The target was the chaperone ClpB from Helicobacter, with this sequence: MNYGLVMELQMIKVIFLEEQAKNAKRISQLDKAIRLCVSQEDAKGAKATRMEQAEYLKWDNLCNRMLMILNRKIRRLGEKDNG

The starting antibody Fv, numbered sequentially along each of VH and VL, was: VH: QVQLPESGPRLVKPSETLSLTCSVSGESISSDDYSWTWIRQHPGKGLEWIGNINDSGRTNYSPSLKTRLTISIDTSKNQFYLRLNSATAADTAVYYCARAGFDEVDEDFASFLMDVWGQGTTVTVSS VL: DIVMTQSPLSLPVTPGEPASISCRSSQSLLLDPNQNFLDWYLQKPGQSPQLLIYLAYSRASGVPDRFSGSGSGTYFTLKISRVEAEDVGVYYCMQSIQPPYTFGQGTKVEIK

Here is the predicted structure of the unmutated complex.
């Protein structure tokens, strides 16, 4: 009975997966930038870049948690339909 | 009830590989509700997060250990593993495995908590 | 890495009295939508750690209401309104906002 809702939740899940892929690319780019700043002894640049990367790491952590919550909700809706 | 006994050799020689197993009972390790975590506690010190693995095999490792560390999962045995290469005395610790997931009654997307822990296994790295 | 600093490191207590433990982080643990990613664990003597408080304020299942958490951003407090003998052990705060997840040094609570 909740097939429409399950489909909507799965569509939302795709959005978070896409966001996570974007975050992974940006985190990797910033990791390279941090290493460059360190090799150039640019402490202010390294600190600023680490702070920027931290925001993406926090966002990625939230995406992981949202995906796990969405998986649980989808599974529980499937259990109700079977019952 | 979910239980997470740790097992493996208690004594590891320097330069050898520290290998531990966490056997999950009372629940399937294939569940996408959880991630599976290794934590250690050095003598007279606090807790240190080592890394985790989820049901799809995605891992996160502590940066300080990453170059020596492998965490793996075997769903057919309902087990996950810690492998730490090139052991030194600094790796002497009590090692715990833990389940990380959501509280059964609280589905807040931010509520990702280590709610089940193993009993711990002591590993000594010494010649 | 986010550094977590606890105070005090040792806390002798008298049963029936209040107790308070503080935890400071090197970066803010506050993230929209207004959530603080700070958890508290208790390791009783001879036992594995157990979750007490999550998201700074919420008690884990089975945790008595004499335990409460407060604070925001970079400074957090765990309070025990009336210490009981079974509350002895080492208390750890942990940040869960970003990997690597990191713990404070621990606060050993023991009976005077």
């Amino acid at each position: 009975m909740n097939y429409g809702l399950v489909m909507e939740l799965q569509m939302i899940k795709v959005i978070f997966l896409e966001e996570q892929a974007k975050n992974a690319k940006r985190i990797s780019q910033l990791d390279k930038a941090i290493r460059l700043c360190v090799s150039q002894e640019d402490a202010k640049g390294a600190k600023a870049t680490r702070m920027e990367q931290a925001e993406y790491l926090k966002w990625d952590n939230l995406c992981n948690r949202m995906l796990m919550i969405l998986n649980r909700k989808i599974r529980r809706l499937g259990e109700k339909d079977n019952g | 009830q979910v239980q997470l006994p740790e097992s493996g050799p208690r004594l590891v020689k320097p330069s050898e590989t520290l290998s531990l197993t966490c056997s999950v009972s009372g629940e399937s390790i294939s569940s996408d509700d959880y991630s599976w975590t290794w934590i250690r506690q050095h003598p007279g010190k606090g807790l240190e997060w080592i890394g985790n693995i989820n049901d799809s095999g995605r891992t996160n490792y502590s940066p300080s250990l990453k170059t020596r560390l492998t965490i793996s999962i075997d769903t057919s045995k309902n087990q996950f593993y810690l492998r730490l290469n090139s052991a030194t005395a600094a790796d002497t610790a009590v090692y715990y495995c833990a389940r990380a997931g959501f509280d059964e009654v609280d589905e807040d997307f931010a509520s990702f908590l280590m709610d089940v822990w193993g009993q711990g296994t002591t590993v000594t790295v010494s010649s | 890495d986010i550094v977590m600093t606890q105070s005090p490191l040792s806390l002798p207590v008298t049963p029936g009295e209040p107790a308070s433990i503080s935890c400071r982080s090197s970066q803010s643990l506050l993230l929209d939508p207004n959530q603080n990613f700070l958890d508290w664990y208790l390791q009783k003597p001879g036992q594995s750690p157990q979750l007490l408080i999550y998201l700074a304020y919420s008690r884990a299942s089975g945790v008595p209401d004499r335990f409460s958490g407060s604070g925001s951003g970079t400074y957090f407090t765990l309070k025990i309104s009336r210490v009981e003998a079974e509350d002895v052990g080492v208390y750890y705060c942990m940040q869960s906002i970003q990997p690597p997840y990191t713990f404070g040094q621990g606060t050993k609570v023991e009976i005077k």

All structures and outcomes were computed, so statements about binding describe the quality of a predicted interface and were never checked by experiment.

## Candidate 1: VL position 99

The CDR-L3 mutation VL p.Pro99Tyr ranked better than the starting design and became the parent, the design on which further mutations were made. Proline had made no consistent contact, whereas tyrosine brushed target Leu57, Asn61 and Asn64, suggesting that its longer side chain reached unused helical surface.

Elsewhere, VH Asp32 and Asp33 gained salt bridges to target Arg75 and Arg72, respectively, and VL Tyr101 gained a hydrogen bond to target Arg65. VH Arg58 lost its salt bridge to target Asp60, and VH Phe102 its packing against target Arg72. The benefit may therefore have come partly from a wider adjustment of the interface.

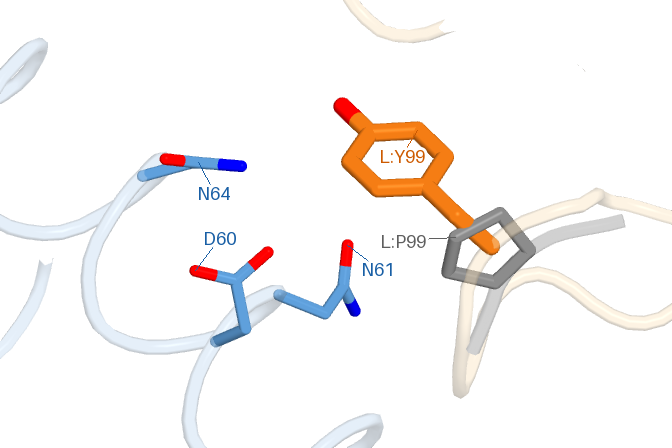
VL p.Pro99Tyr is shown with the old side chain in gray, the new one in orange and target Asp60, Asn61 and Asn64 in blue. In every panel, a dashed line is a polar contact in that particular model; the text follows the consensus of the predictions, so the two can differ.

## Candidate 2: VH position 112

With VH p.Phe112Met in CDR-H3, the modelled interaction became weaker. Phenylalanine had rested against target Arg65 and Met68, and the mutant could not be placed reliably on the target. Since methionine is also hydrophobic, the site probably depended on the flat, rigid shape of the ring.

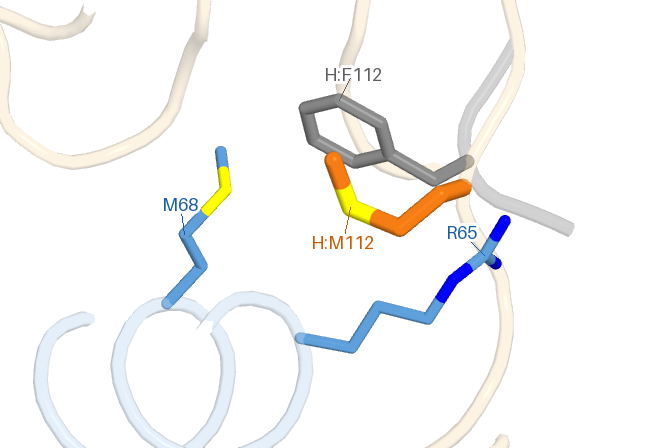
VH p.Phe112Met is shown beside target Arg65 and Met68.

## Candidate 3: VH 103 and VL 97

The pair VH p.Asp103Tyr/VL p.Ile97Leu ranked far worse than the parent. Asp103 in CDR-H3 had only grazed target Arg72, while Ile97 in CDR-L3 had lain against target Lys58 and made a backbone hydrogen bond to target Asn61. No dependable complex was predicted. Replacing an acid with a bulky ring near an arginine may have been costly, but this candidate did not separate the two mutations.

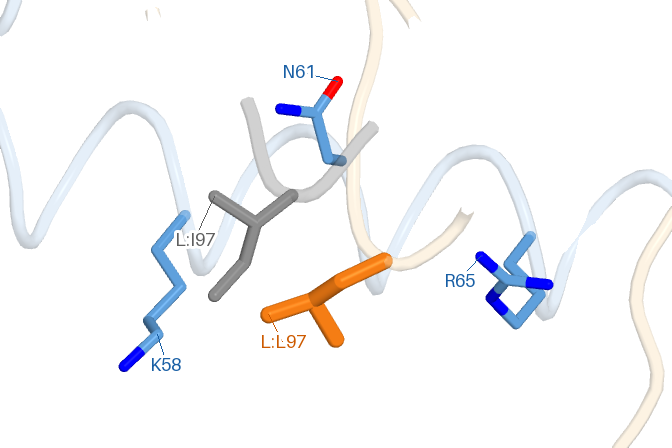
VL p.Ile97Leu is shown with target Lys58, Asn61 and Arg65.

## Candidate 4: VL positions 99 and 101

Replacing two CDR-L3 tyrosines through VL p.Tyr99Met/p.Tyr101Lys made the modelled interaction much weaker. Tyr99 had lightly touched target Leu57, Asn61 and Asn64, and Tyr101 had hydrogen-bonded to target Asn61 and Arg65. The new contacts were uncertain. Lysine might have been repelled by target Arg65, although losing either ring could also have contributed.

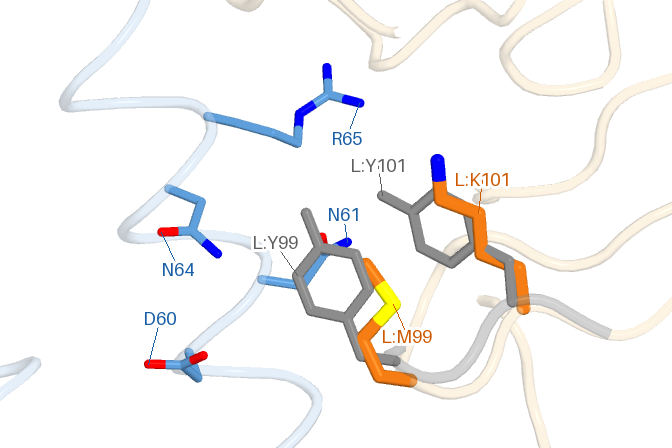
VL p.Tyr99Met/p.Tyr101Lys is shown with target Asp60, Asn61, Asn64 and Arg65.

## Candidate 5: VH 107 and VL 101

VH p.Glu107Asp/VL p.Tyr101Pro ranked far worse. In the parent, Glu107 of CDR-H3 formed salt bridges with target Lys73 and Arg76, and VL Tyr101 bonded to target Asn61 and Arg65. Aspartate preserved the charge, whereas proline removed the phenolic side chain and constrained the backbone. Proline was thus the likelier cause, though the mutant yielded no trustworthy structure to support that inference.

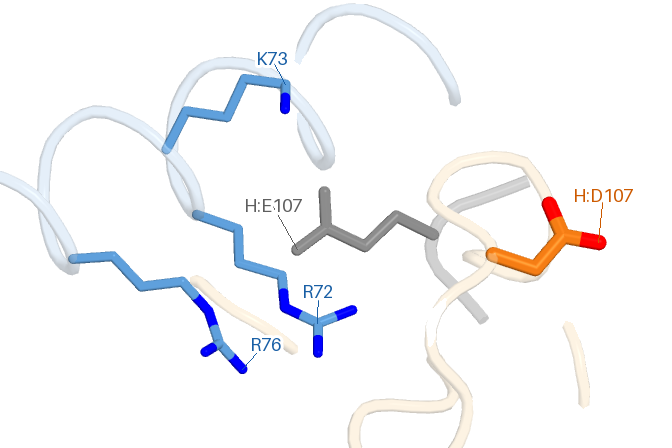
VH p.Glu107Asp is shown near target Arg72, Lys73 and Arg76.

## Candidate 6: VH 106 and VL 96

The modelled interaction weakened sharply with VH p.Asp106His/VL p.Ser96Arg. Asp106 in CDR-H3 had lacked a stable target contact, while Ser96 in CDR-L3 had made backbone hydrogen bonds to target Asn61 and Arg65. The mutant's position on the target was unresolved. Both mutations made the binder less negative opposite a basic surface, and either could have been responsible.

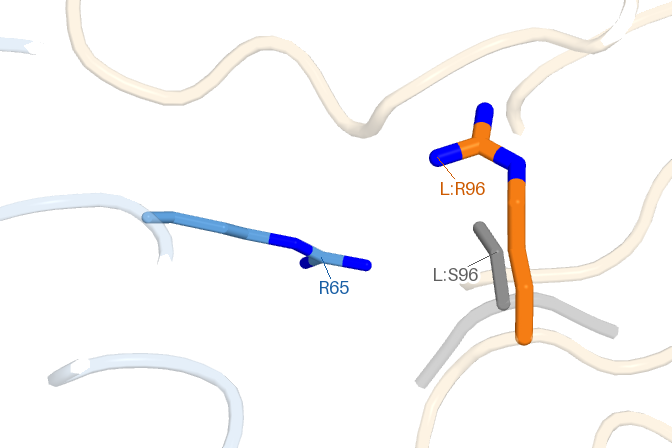
VL p.Ser96Arg is shown beside target Arg65.

## Candidate 7: VL position 96

VL p.Ser96Glu ranked about level with the parent and was not carried forward. Glutamate kept the backbone hydrogen bonds to target Asn61 and Arg65 and added a salt bridge to the latter. However, VH Glu107 lost its salt bridges to target Lys73 and Arg76, which may have cancelled the local gain.

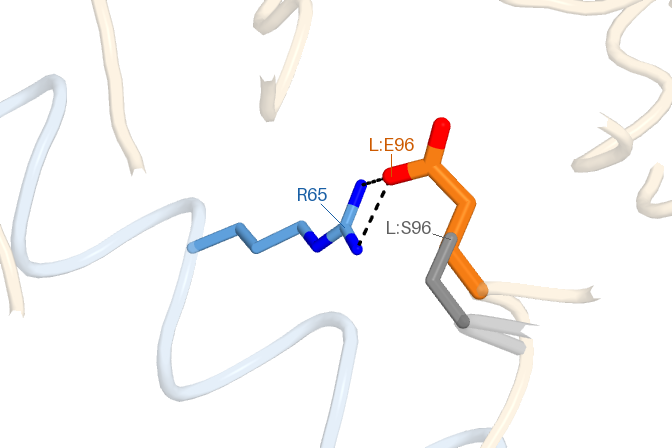
VL p.Ser96Glu is shown beside target Arg65.

## Candidate 8: VL positions 27 and 96

A worse ranking followed VL p.Gln27Val/p.Ser96Tyr. Gln27 in CDR-L1 had hydrogen-bonded to target Lys58, which a valine side chain cannot do. Tyrosine at VL 96 might also have disturbed the backbone bonds to target Asn61 and Arg65, although the tolerance of glutamate argued against a simple size limit. Without a reliable model of the complex, neither explanation could be preferred.

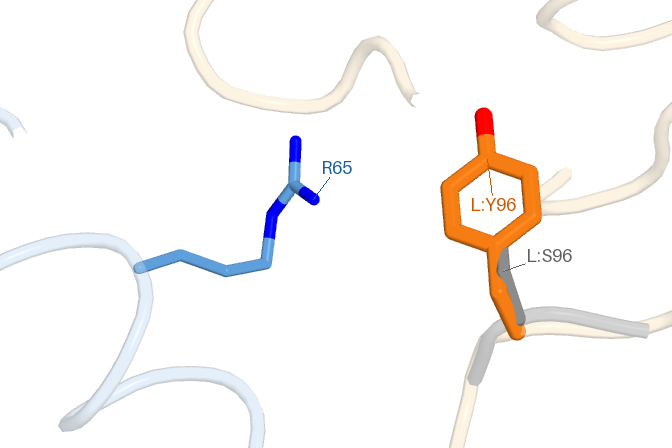
VL p.Ser96Tyr is shown with target Arg65.

## Candidate 9: VH position 109

In CDR-H3, VH p.Phe109Gln weakened the modelled interaction. The parent's phenylalanine sat against target Leu62 and Ile69 and made a backbone hydrogen bond to target Arg65. The mutant could not be positioned with confidence, but a polar amide was presumably a poor substitute for a ring on this hydrophobic patch.

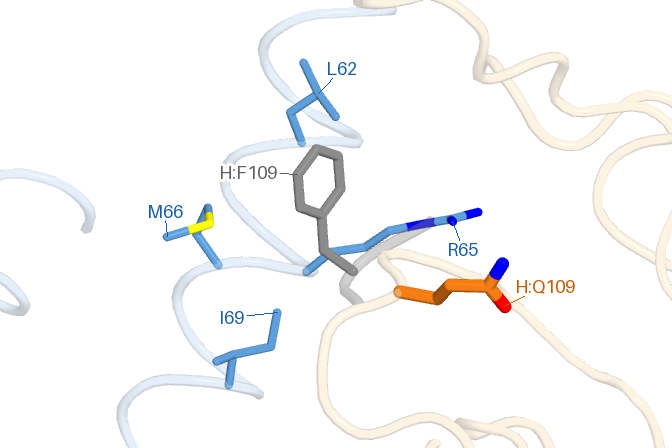
VH p.Phe109Gln is superimposed on the parent's pose, with target Leu62, Arg65, Met66 and Ile69.

## Candidate 10: VH positions 34 and 58

VH p.Tyr34Phe/p.Arg58Asp ranked worse than the parent. At position 34 in CDR-H1, both rings made only a glancing contact with target Met68. In CDR-H2, Arg58 had packed against and hydrogen-bonded to target Gln20, whereas aspartate made no lasting contact. This pointed to position 58 without isolating it, since a short acid would have less reach and might be repelled by nearby target Asp60.

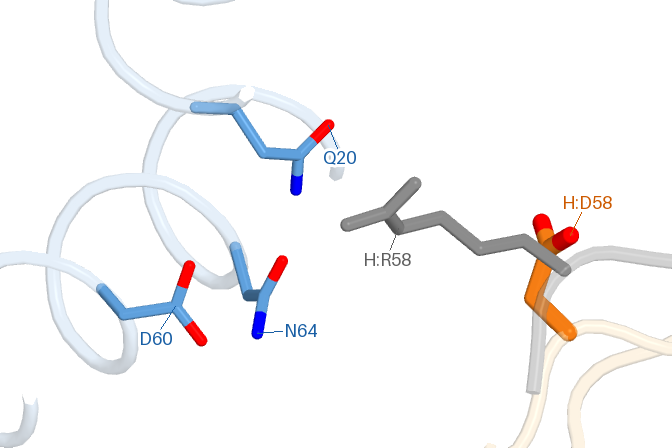
VH p.Arg58Asp is shown with target Gln20, Asp60 and Asn64.

## Candidate 11: Serine at VL 101

On its own, VL p.Tyr101Ser made the modelled interaction far weaker. Serine retained a hydroxyl but was probably too short to reproduce the tyrosine's hydrogen bonds to target Asn61 and Arg65. No convincing arrangement of the complex emerged.

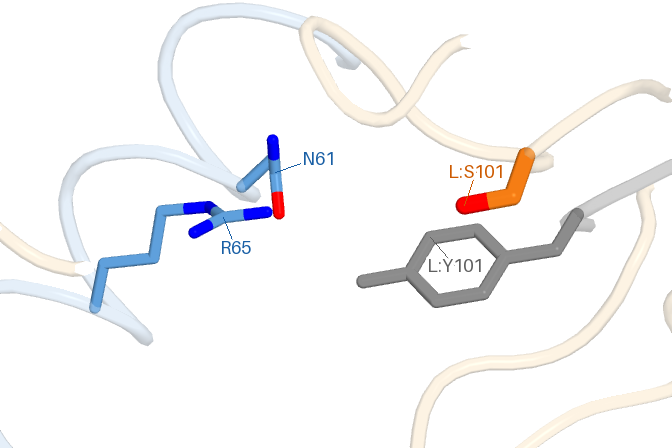
VL p.Tyr101Ser is shown with target Asn61 and Arg65.

## Candidate 12: Phenylalanine at VL 101

VL p.Tyr101Phe ranked far worse, and its placement on the target was uncertain. Phenylalanine kept the ring but had no hydroxyl to offer target Asn61 and Arg65. Together with the serine result, this suggested that the site needed both the hydroxyl and the ring that held it in place.

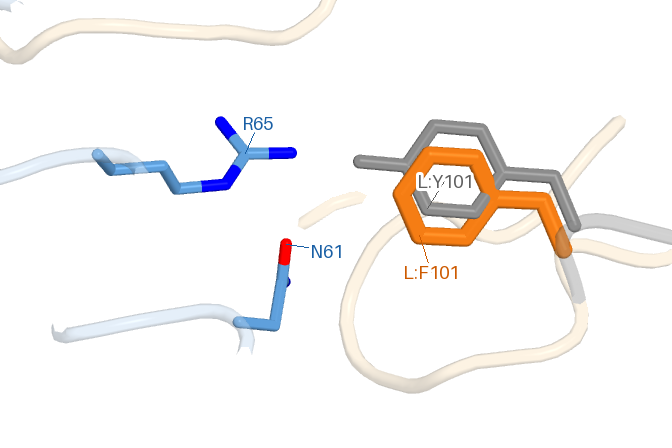
VL p.Tyr101Phe is shown with target Asn61 and Arg65.

## Candidate 13: VH position 34

VH p.Tyr34Glu left the ranking essentially unchanged, so the parent was retained. Like tyrosine, glutamate only skimmed target Met68. VH Arg58 exchanged its hydrogen bond to target Gln20 for a salt bridge to target Asp60, VH Asp32 gained a backbone hydrogen bond to target Asn71, and VH Phe102 regained packing against target Arg72. The tolerance of so different a residue implied that position 34 contributed little, adding to the suspicion that VH Asp58 had harmed candidate 10.

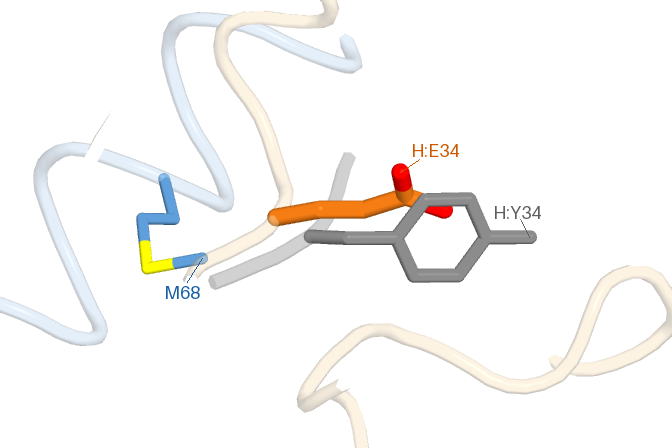
VH p.Tyr34Glu is shown beside target Met68.

## Candidate 14: VH 33 and VL 101

With VH p.Asp33Gly/VL p.Tyr101Leu, the modelled interaction became much weaker. Glycine removed the CDR-H1 carboxylate that had paired with target Arg72 and Arg75, and leucine could not replace the tyrosine's hydrogen bonds to target Asn61 and Arg65. No reliable complex was obtained. Because other substitutions at VL 101 had been very damaging alone, the cost of losing VH Asp33 remained unknown.

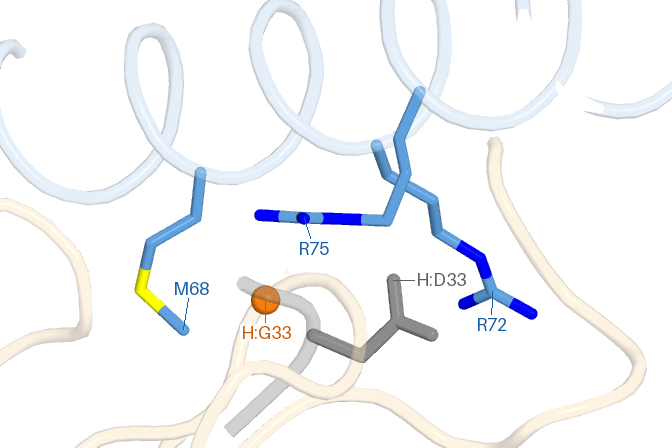
VH p.Asp33Gly is shown with target Met68, Arg72 and Arg75.

## Candidate 15: VH position 58

VH p.Arg58Tyr ranked far better and became the new parent. Where arginine had engaged target Gln20, tyrosine packed against target Gln20, Ala24 and Asp60 and hydrogen-bonded to Asp60. The ring appeared to bridge two helical segments while still providing a polar partner for the acid.

Beyond this site, VH framework residue Lys66 gained a salt bridge to target Asp31, and VH Asp32 and Phe102 gained backbone hydrogen bonds to target Asn71 and Arg72, respectively. The improvement came despite lost packing of VH Phe109 against target Ile69 and of VL Gln98 against target Leu57. The backbone hydrogen bond between VH Ala110 and target Arg65 was also lost.

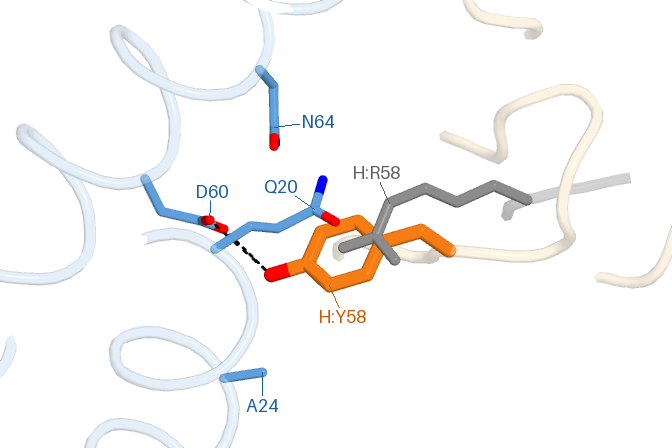
VH p.Arg58Tyr is shown with target Gln20, Ala24, Asp60 and Asn64.

## Candidate 16: VH 107 and VL 97

VH p.Glu107Asp/VL p.Ile97Leu strengthened the modelled interaction, and both mutations were kept. Aspartate preserved the salt bridges to target Lys73 and Arg76 and added one to target Arg72. Leucine, like isoleucine, lay against target Lys58 and made a backbone hydrogen bond to target Asn61. VH Ala110 also recovered its backbone bond to target Arg65.

The contacts suggested aspartate as the source of the gain, but neither mutation was tested alone. Their success together implied that VH p.Asp103Tyr and VL p.Tyr101Pro had caused the losses in candidates 3 and 5, although the parent had since changed.

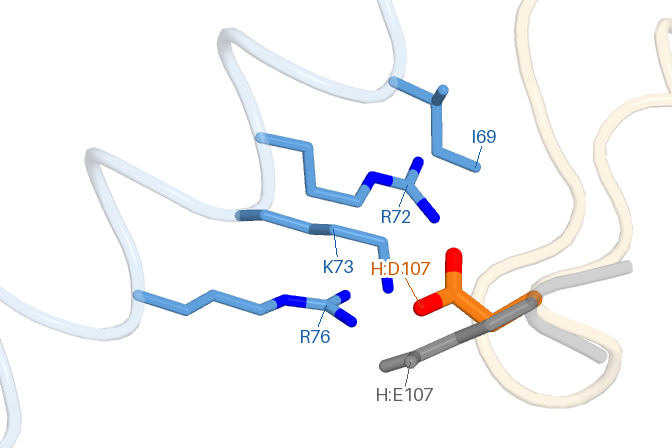
VH p.Glu107Asp is shown with target Ile69, Arg72, Lys73 and Arg76.

## The resulting design and the target's preferences

Candidate 16 was the best design overall, ranking far better than the start with a confidently predicted interface. It carried VH p.Arg58Tyr/p.Glu107Asp and VL p.Ile97Leu/p.Pro99Tyr, giving this sequence: VH: QVQLPESGPRLVKPSETLSLTCSVSGESISSDDYSWTWIRQHPGKGLEWIGNINDSGYTNYSPSLKTRLTISIDTSKNQFYLRLNSATAADTAVYYCARAGFDEVDDDFASFLMDVWGQGTTVTVSS VL: DIVMTQSPLSLPVTPGEPASISCRSSQSLLLDPNQNFLDWYLQKPGQSPQLLIYLAYSRASGVPDRFSGSGSGTYFTLKISRVEAEDVGVYYCMQSLQYPYTFGQGTKVEIK

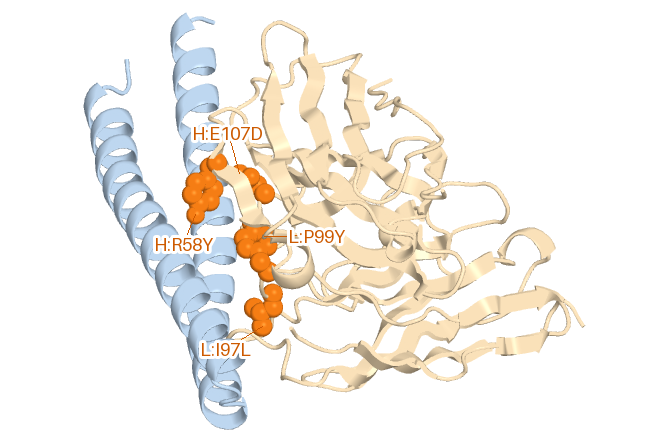
The final complex is shown with the target in pale blue, the binder in pale orange and the side chains that differ from the start as orange spheres.

The predictions favored a binder that followed the changing chemistry of the target's helical surface. Basic target residues Arg72, Lys73, Arg75 and Arg76 were met by acids at VH 32, 33, 104 and 107. The neighboring patch of target Leu62, Met66, Met68 and Ile69, around Arg65, was covered by phenylalanines at VH 102, 109 and 112 and VL 37. Near polar target residues Asp60, Asn61 and Asn64, tyrosines at VH 58, VL 99 and VL 101 combined packing with hydrogen bonding. VL 96 and 97 supplied backbone hydrogen bonds, with serine or glutamate accepted at the former and an aliphatic side chain at the latter.

The predictions argued most clearly against replacing VL Tyr101, even with phenylalanine, and also against trading the rings at VH 109 and 112 for flexible side chains. Less certainly, because the evidence came from paired mutations, they disfavored an acid at VH 58, tyrosine at VH 103, and arginine or tyrosine at VL 96.